Mutating a nanobody against a Hyphomicrobiales aryl-sulfate sulfotransferase

The surface covered by this nanobody was a largely helical face of an aryl-sulfate sulfotransferase from Hyphomicrobiales, together with nearby loops and the start of the chain.

Target sequence: MKPEKRSITIAGHATSVSLEPVFWDVLKEMAAESGQTVPNLIRQLDAEARAASLSSTLRVAALRWVQNR

Starting nanobody: QVQLQESGGGLVQAGGSLRLSCAASGSISSKYFMGWYRQAPGKQRELVAVIDNRRALYADSVKGRFTISRDNAKNTVYLQMDSLRPEDTAVYYCNALNSRNPADDYWGQGTQVTVSS

This is the structural model for those sequences.
């Protein structure tokens, strides 16, 4: 389970995100539930995460969501 | 800062059991997600199990065979691995991730688990 790298555009710039595959699956479910795309969900979460890496921010968001559903 | 040290890895026959420990040198509070990940040569690192204060989540490949637990008084997280298979062979890493501050994301050095057929 190497982290899967994907590129996403934030504020007009390409940004690489590396996550284990299970977290990509959870982000897809989260986005579908809120009626938005995975890139838009990531942009929203990134806006809240100034000091942390994007990967760590996304793992926290995914784990909290799974454990609160 | 939290430093993590895994122990308990080794060589074991298929069908056997092994218990991994992850000792934390700094305070781990109930707000940390404590997890085990593993990586075999040439493969992606994968999540094995994660536990918050009470609730554990497991990868499908280990459900019913592996049990994660934590002892906050000892600052230690465990992974009980039963019914081991050669496919479980990997380096196992402990992770501590602060659910309220993702900048606090700490990893151990890893411990090798080798399951012989």
């Amino acid at each position: 389970m190497k982290p899967e790298k994907r590129s996403i555009t934030i504020a007009g710039h390409a940004t690489s995100v590396s996550l284990e595959p299970v977290f990509w699956d959870v982000l897809k479910e989260m986005a579908a539930e809120s009626g938005q795309t995975v890139p838009n969900l990531i942009r929203q979460l990134d806006a809240e995460a100034r000091a942390a890496s994007l990967s760590s921010t996304l793992r926290v968001a995914a784990l909290r969501w799974v454990q609160n559903r | 800062q939290v430093q993590l040290q895994e122990s308990g890895g080794g060589l074991v026959q298929a069908g056997g059991s092994l218990r991994l420990s992850c000792a934390a040198s700094g305070s781990i509070s109930s707000k940390y997600f404590m997890g085990w990940y593993r990586q075999a040569p040439g493969k992606q690192r994968e999540l094995v199990a994660v536990i918050d204060n009470r609730r554990a989540l497991y990868a499908d490949s280990v459900k019913g065979r592996f049990t994660i637990s934590r002892d906050n008084a000892k600052n230690t997280v465990y992974l009980q691995m039963d019914s081991l298979r050669p496919e479980d062979t990997a380096v196992y890493y402990c992770n501590a991730l602060n659910s309220r501050n993702p900048a606090d994301d700490y990893w151990g050095q890893g411990t090798q688990v080798t399951v012989s057929s």

Residues are numbered sequentially along each chain, not by an antibody scheme. Initially, the nanobody's three binding loops, CDR1 to CDR3, lay across target residues between A52 and Q67, while its framework met target M1 to P3, E20 and V22. Nothing was tested at the bench; all structures and binding effects were computed.

1. The first variant combined F33Y, N98G and D105I. In the starting design, F33 in CDR1 rested on target V60, L63 and R64; in CDR3, N98 grazed target V60, and D105 hydrogen-bonded to target S56 and formed a salt bridge with R59. The variant was a much poorer predicted binder. It could not be placed reliably, leaving the cause unclear, although isoleucine cannot make aspartate's polar bonds.

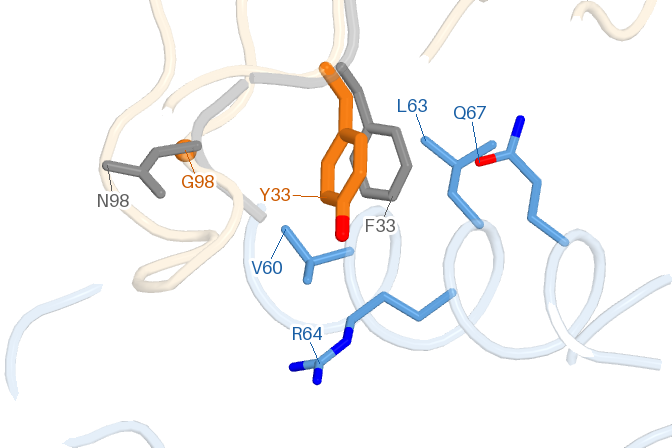
F33Y and N98G overlaid on the earlier pose near target V60, L63 and R64, with old side chains gray, new ones orange and target residues blue. Dashes in these pictures mark polar contacts in a single prediction; the description keeps to bonds found in a majority of the models.

2. F33Y was next paired with D105E, adding a hydroxyl to the ring on target V60, L63 and R64 and lengthening the acid beside target S56 and R59. A far poorer predicted binder resulted. E105 kept both polar bonds, while Y33 left target R64 and hydrogen-bonded to Q67. The hydroxyl may have unsettled the ring, but neither mutation was tested alone.

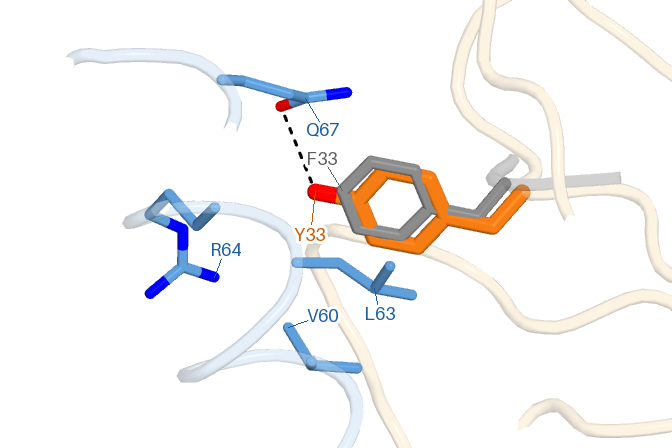
F33Y beside target V60, L63, R64 and Q67.

3. F33Y then accompanied L97N and S99L. In CDR3, L97 had shared target V60 with F33 and also touched target R59, while S99 made a backbone hydrogen bond to target R64. This was a much poorer predicted binder, with no dependable pose. Making position 97 polar may have weakened the hydrophobic cover over target V60.

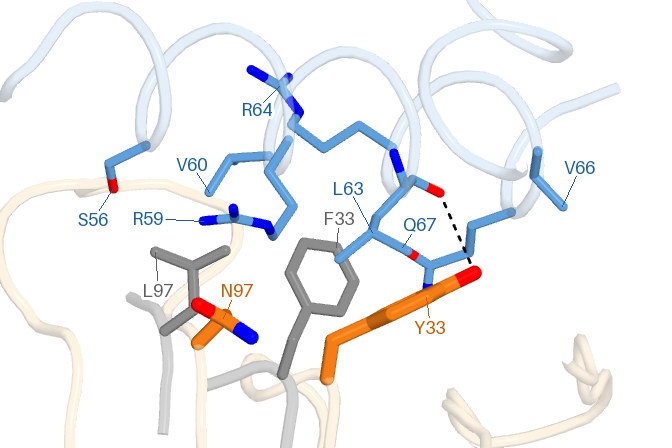
F33Y and L97N near target R59, V60, L63 and R64.

4. D52V, N95Q and D105S altered light contacts with target Q67 (from D52) and R59 (from N95), along with D105's bonds to target S56 and R59. The variant was neither a better nor a poorer predicted binder, so the starting design remained the current lead. V52 settled against target L63, V66 and Q67, whereas Q95 and S105 made no lasting contact. Gains in CDR2 may have offset losses elsewhere.

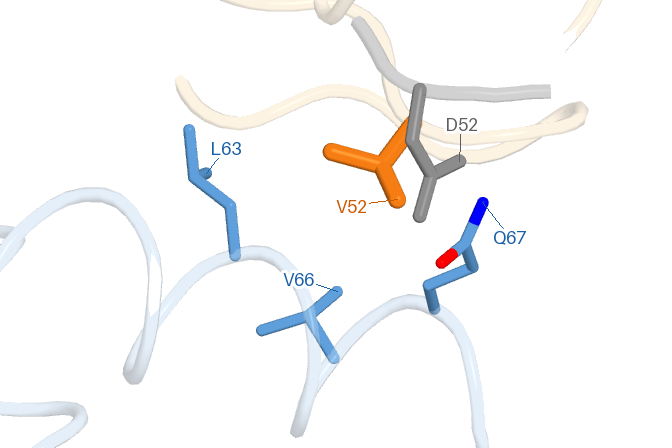
D52V near target L63, V66 and Q67, with the old binder overlaid on the new pose.

5. F33Q and D52T replaced the ring on target V60, L63 and R64 and the aspartate that brushed target Q67. The pair gave a far poorer predicted binder. No convincing pose emerged, but polar glutamine would plausibly cover valine and leucine less well than phenylalanine did.

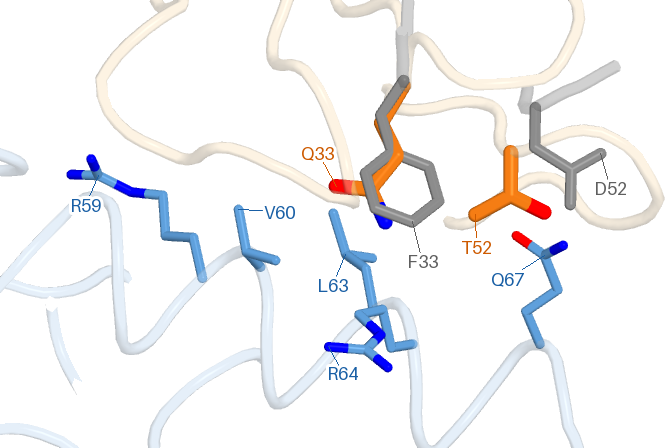
F33Q and D52T near target V60, L63, R64 and Q67.

6. F33W enlarged the same ring, and A103N changed a small CDR3 residue touching target A52. The result was a poorer predicted binder. Both new side chains kept their predecessors' partners, so the contacts did not explain the decline.

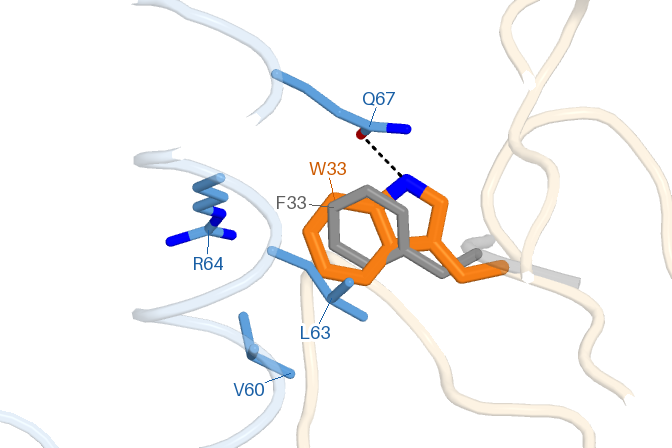
F33W beside target V60, L63, R64 and Q67.

7. F33T, L57F and P102I involved all three loops. Besides F33's patch, they affected L57's contacts with target V66 and Q67, and P102's with target A52, S56, T57 and V60. Together they made a much poorer predicted binder that could not be positioned with confidence. Losing the aromatic ring or proline's rigidity could have contributed.

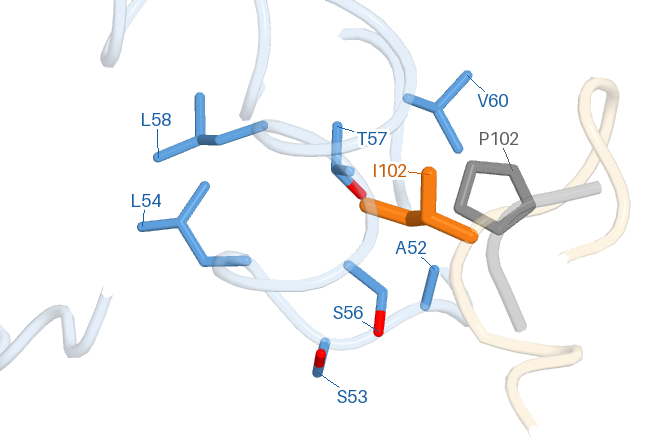
P102I overlaid on the earlier pose near target A52, S56, T57 and V60.

8. F33L, N95D and L97I changed two residues covering target V60, plus N95, which skimmed target R59. This variant was a far poorer predicted binder, and its placement was uncertain. Positions 33 and 97 stayed hydrophobic, so either shape mattered or the new charge at 95 may have interfered.

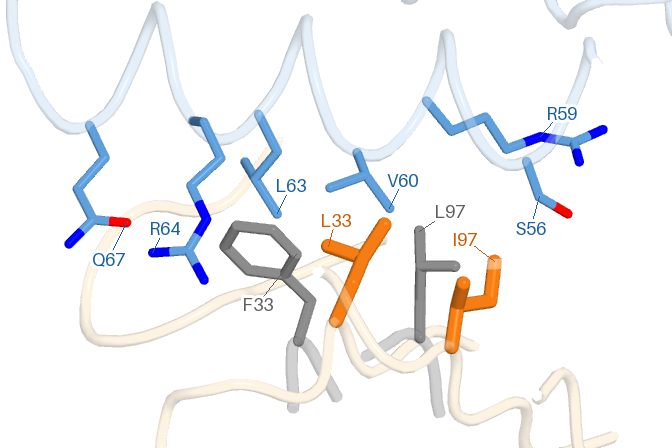
F33L and L97I near target R59, V60, L63 and R64.

9. D52H and N98H replaced residues that only grazed target Q67 and V60, respectively. The variant was a better predicted binder and became the current lead. H52 lay against target Q67 and made both backbone and side-chain hydrogen bonds to it, H98 still hardly reached the target, and framework Q39 bonded to the backbone of target M1. Engaging target Q67's amide was a plausible benefit, though the mutations were not separated.

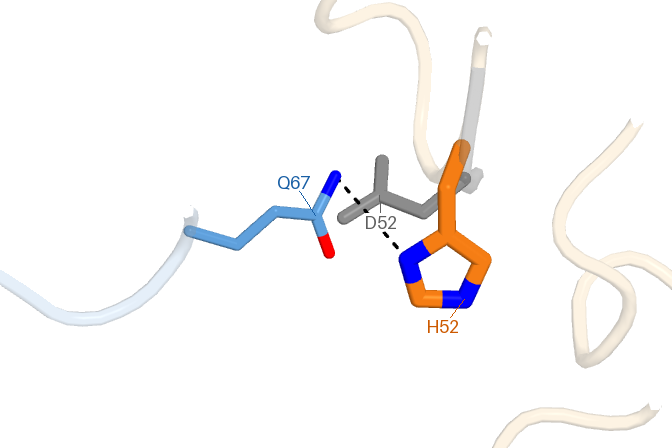
D52H beside target Q67.

10. S29F, H52T and D105E were made in this new lead. S29 had no regular partner, H52 held target Q67, and D105 bonded to target S56 and R59. A better predicted binder emerged, and all three mutations were carried forward with N98H. The pose shifted: T52 rested on target L63 and Q67, F29 and E105 had no steady contacts, and framework E46 and L47 hydrogen-bonded to the backbone of target M1. The gain may have come from this reseating as a whole.

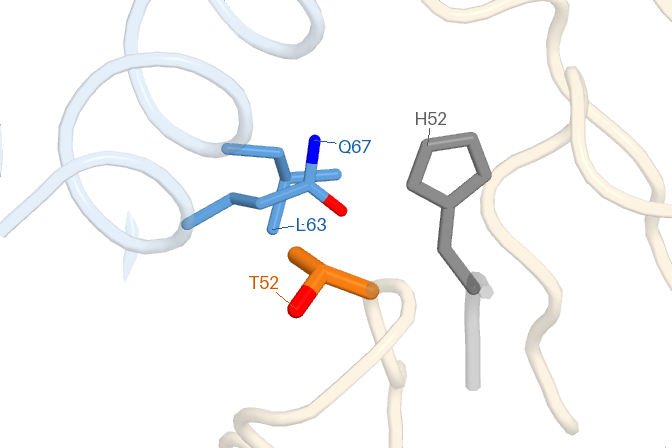
H52T beside target L63 and Q67.

11. T52L, L97N and S99L came next. In the current lead, T52 touched target L63 and Q67, L97 covered target V60, and S99 brushed target V60 and R64. The combination was a much poorer predicted binder. L52 kept only target Q67, N97 still met target V60, and binder L47 lost its bond to target M1. A new salt bridge from E105 to target R59 apparently could not compensate.

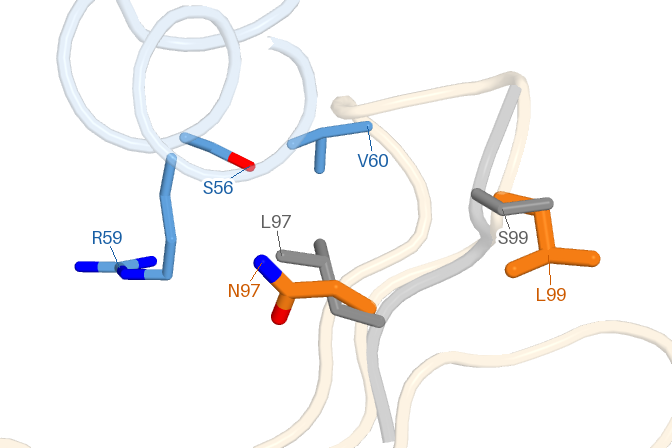
L97N and S99L near target S56, R59 and V60.

12. F33L and L97N changed two side chains on target V60, while Y58S shortened one that skimmed target M1. This produced a far poorer predicted binder without a trustworthy pose. Disrupted packing around target V60 would fit the earlier results, but remained an inference.

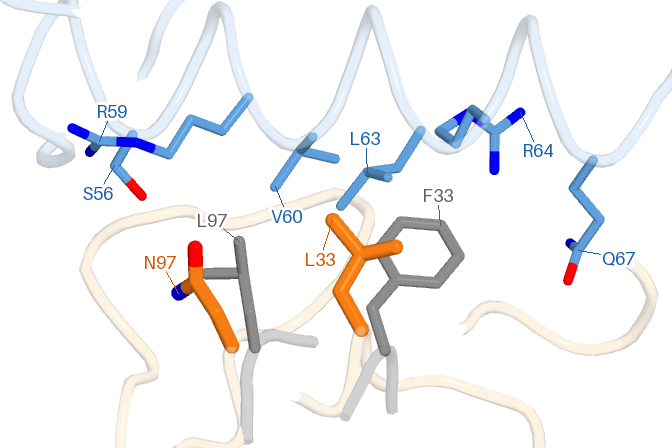
F33L and L97N overlaid on the earlier pose near target V60, L63 and R64.

13. F33W and L97H placed nitrogen-containing rings where phenylalanine had covered target V60, L63 and R64 and leucine had covered V60. The variant proved a much poorer predicted binder. W33 additionally reached target Q67, but H97 scarcely met target V60, and binder L47's bond to target M1 disappeared. Histidine probably suited this nonpolar spot less well than leucine.

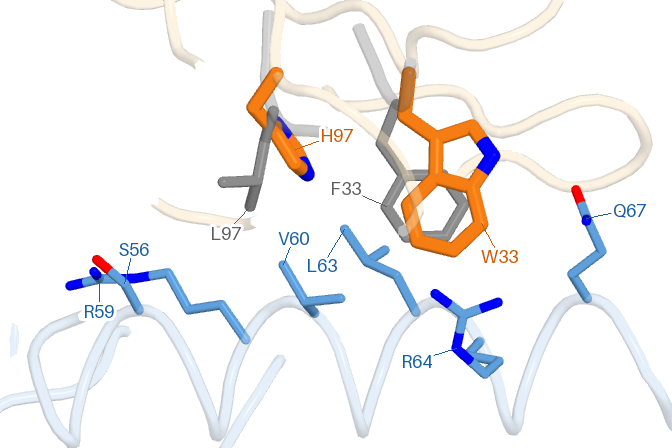
F33W and L97H near target V60, L63, R64 and Q67.

14. T52L and R54Y altered CDR2, where T52 lay on target L63 and Q67 and R54 grazed that glutamine. The outcome was a poorer predicted binder. L52 added target V66, Y54 found no stable partner, and binder L47 lost its bond to target M1. The changes may have disturbed the framework's seating despite the extra packing.

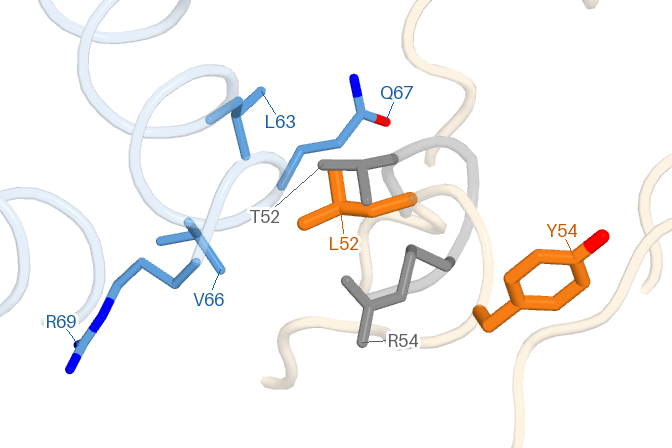
T52L and R54Y near target L63, V66, Q67 and R69.

15. A59I enlarged a residue against target M1, and P102M replaced the proline nestled among target A52, S56, T57 and V60. They yielded a far poorer predicted binder. M102 lost target A52; I59 still touched target M1, but binder E46's packing and L47's hydrogen bond there were gone. Crowding at the target's N-terminus or a looser CDR3 could have been responsible.

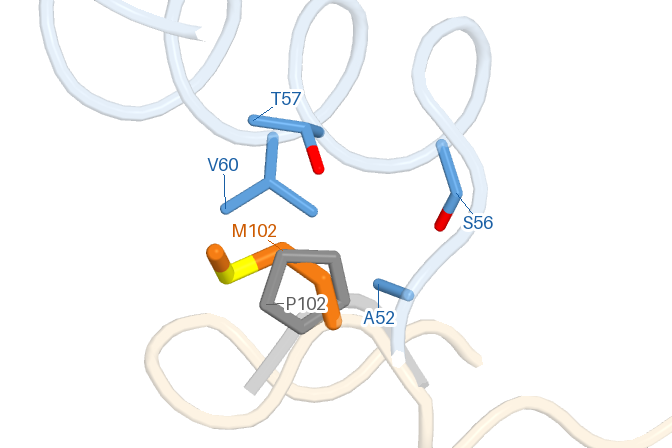
P102M beside target A52, S56, T57 and V60.

16. V50N and L57H made two CDR2 residues more polar: V50 had sat on target L63, and L57 had lightly touched target V26 and L63. The variant was a much poorer predicted binder. No reliable pose was found, perhaps because polar groups were ill suited to these nonpolar neighbours.

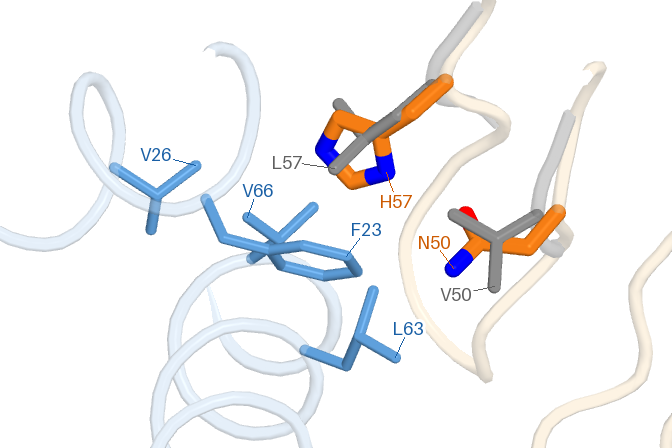
V50N and L57H overlaid on the earlier pose near target F23, V26, L63 and V66.

17. Y58K changed a marginal contact with target M1, and R100M removed a positive charge lying against the likewise positive target R64. This was a comparable predicted binder, and the current lead was kept. M100 still rested on target R64, while K58 brushed target M1 and V22. Any relief of repulsion seemed small or was offset by the other mutation.

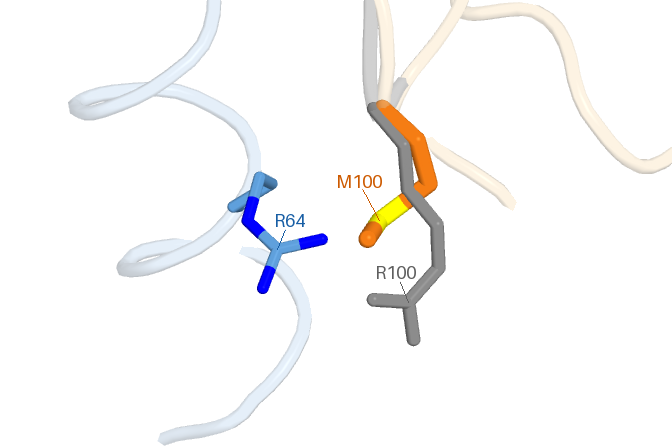
R100M beside target R64.

The best design overall was variant 10, a far better predicted binder than the start, with a confidently modelled interface. It carried S29F, D52T, N98H and D105E.

Final nanobody: QVQLQESGGGLVQAGGSLRLSCAASGSIFSKYFMGWYRQAPGKQRELVAVITNRRALYADSVKGRFTISRDNAKNTVYLQMDSLRPEDTAVYYCNALHSRNPADEYWGQGTQVTVSS

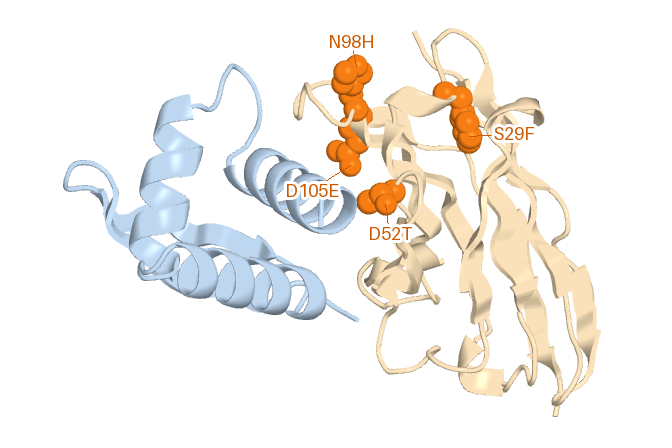
The final complex, with the target pale blue, the binder pale orange and side chains that differ from the start as orange spheres.

The predictions favored hydrophobic cover for target V60 and L63, supplied by binder F33, V50 and L97, with P102 fitted against target A52, S56, T57 and V60. Every variant altering one of these four was a poorer predicted binder, though each carried more than one mutation. That argued against polar replacements at 33, 50 and 97, resizing F33, or removing the proline.

At binder position 52, the improved designs had histidine or threonine against target Q67, while leucine appeared only in poorer predicted binders. The salt bridge from binder position 105 to target R59 seemed dispensable. Finally, the predictions favored seating framework E46 and L47 against the backbone of target M1, with small binder A59 alongside, and avoiding changes that gained contacts elsewhere at the cost of that arrangement.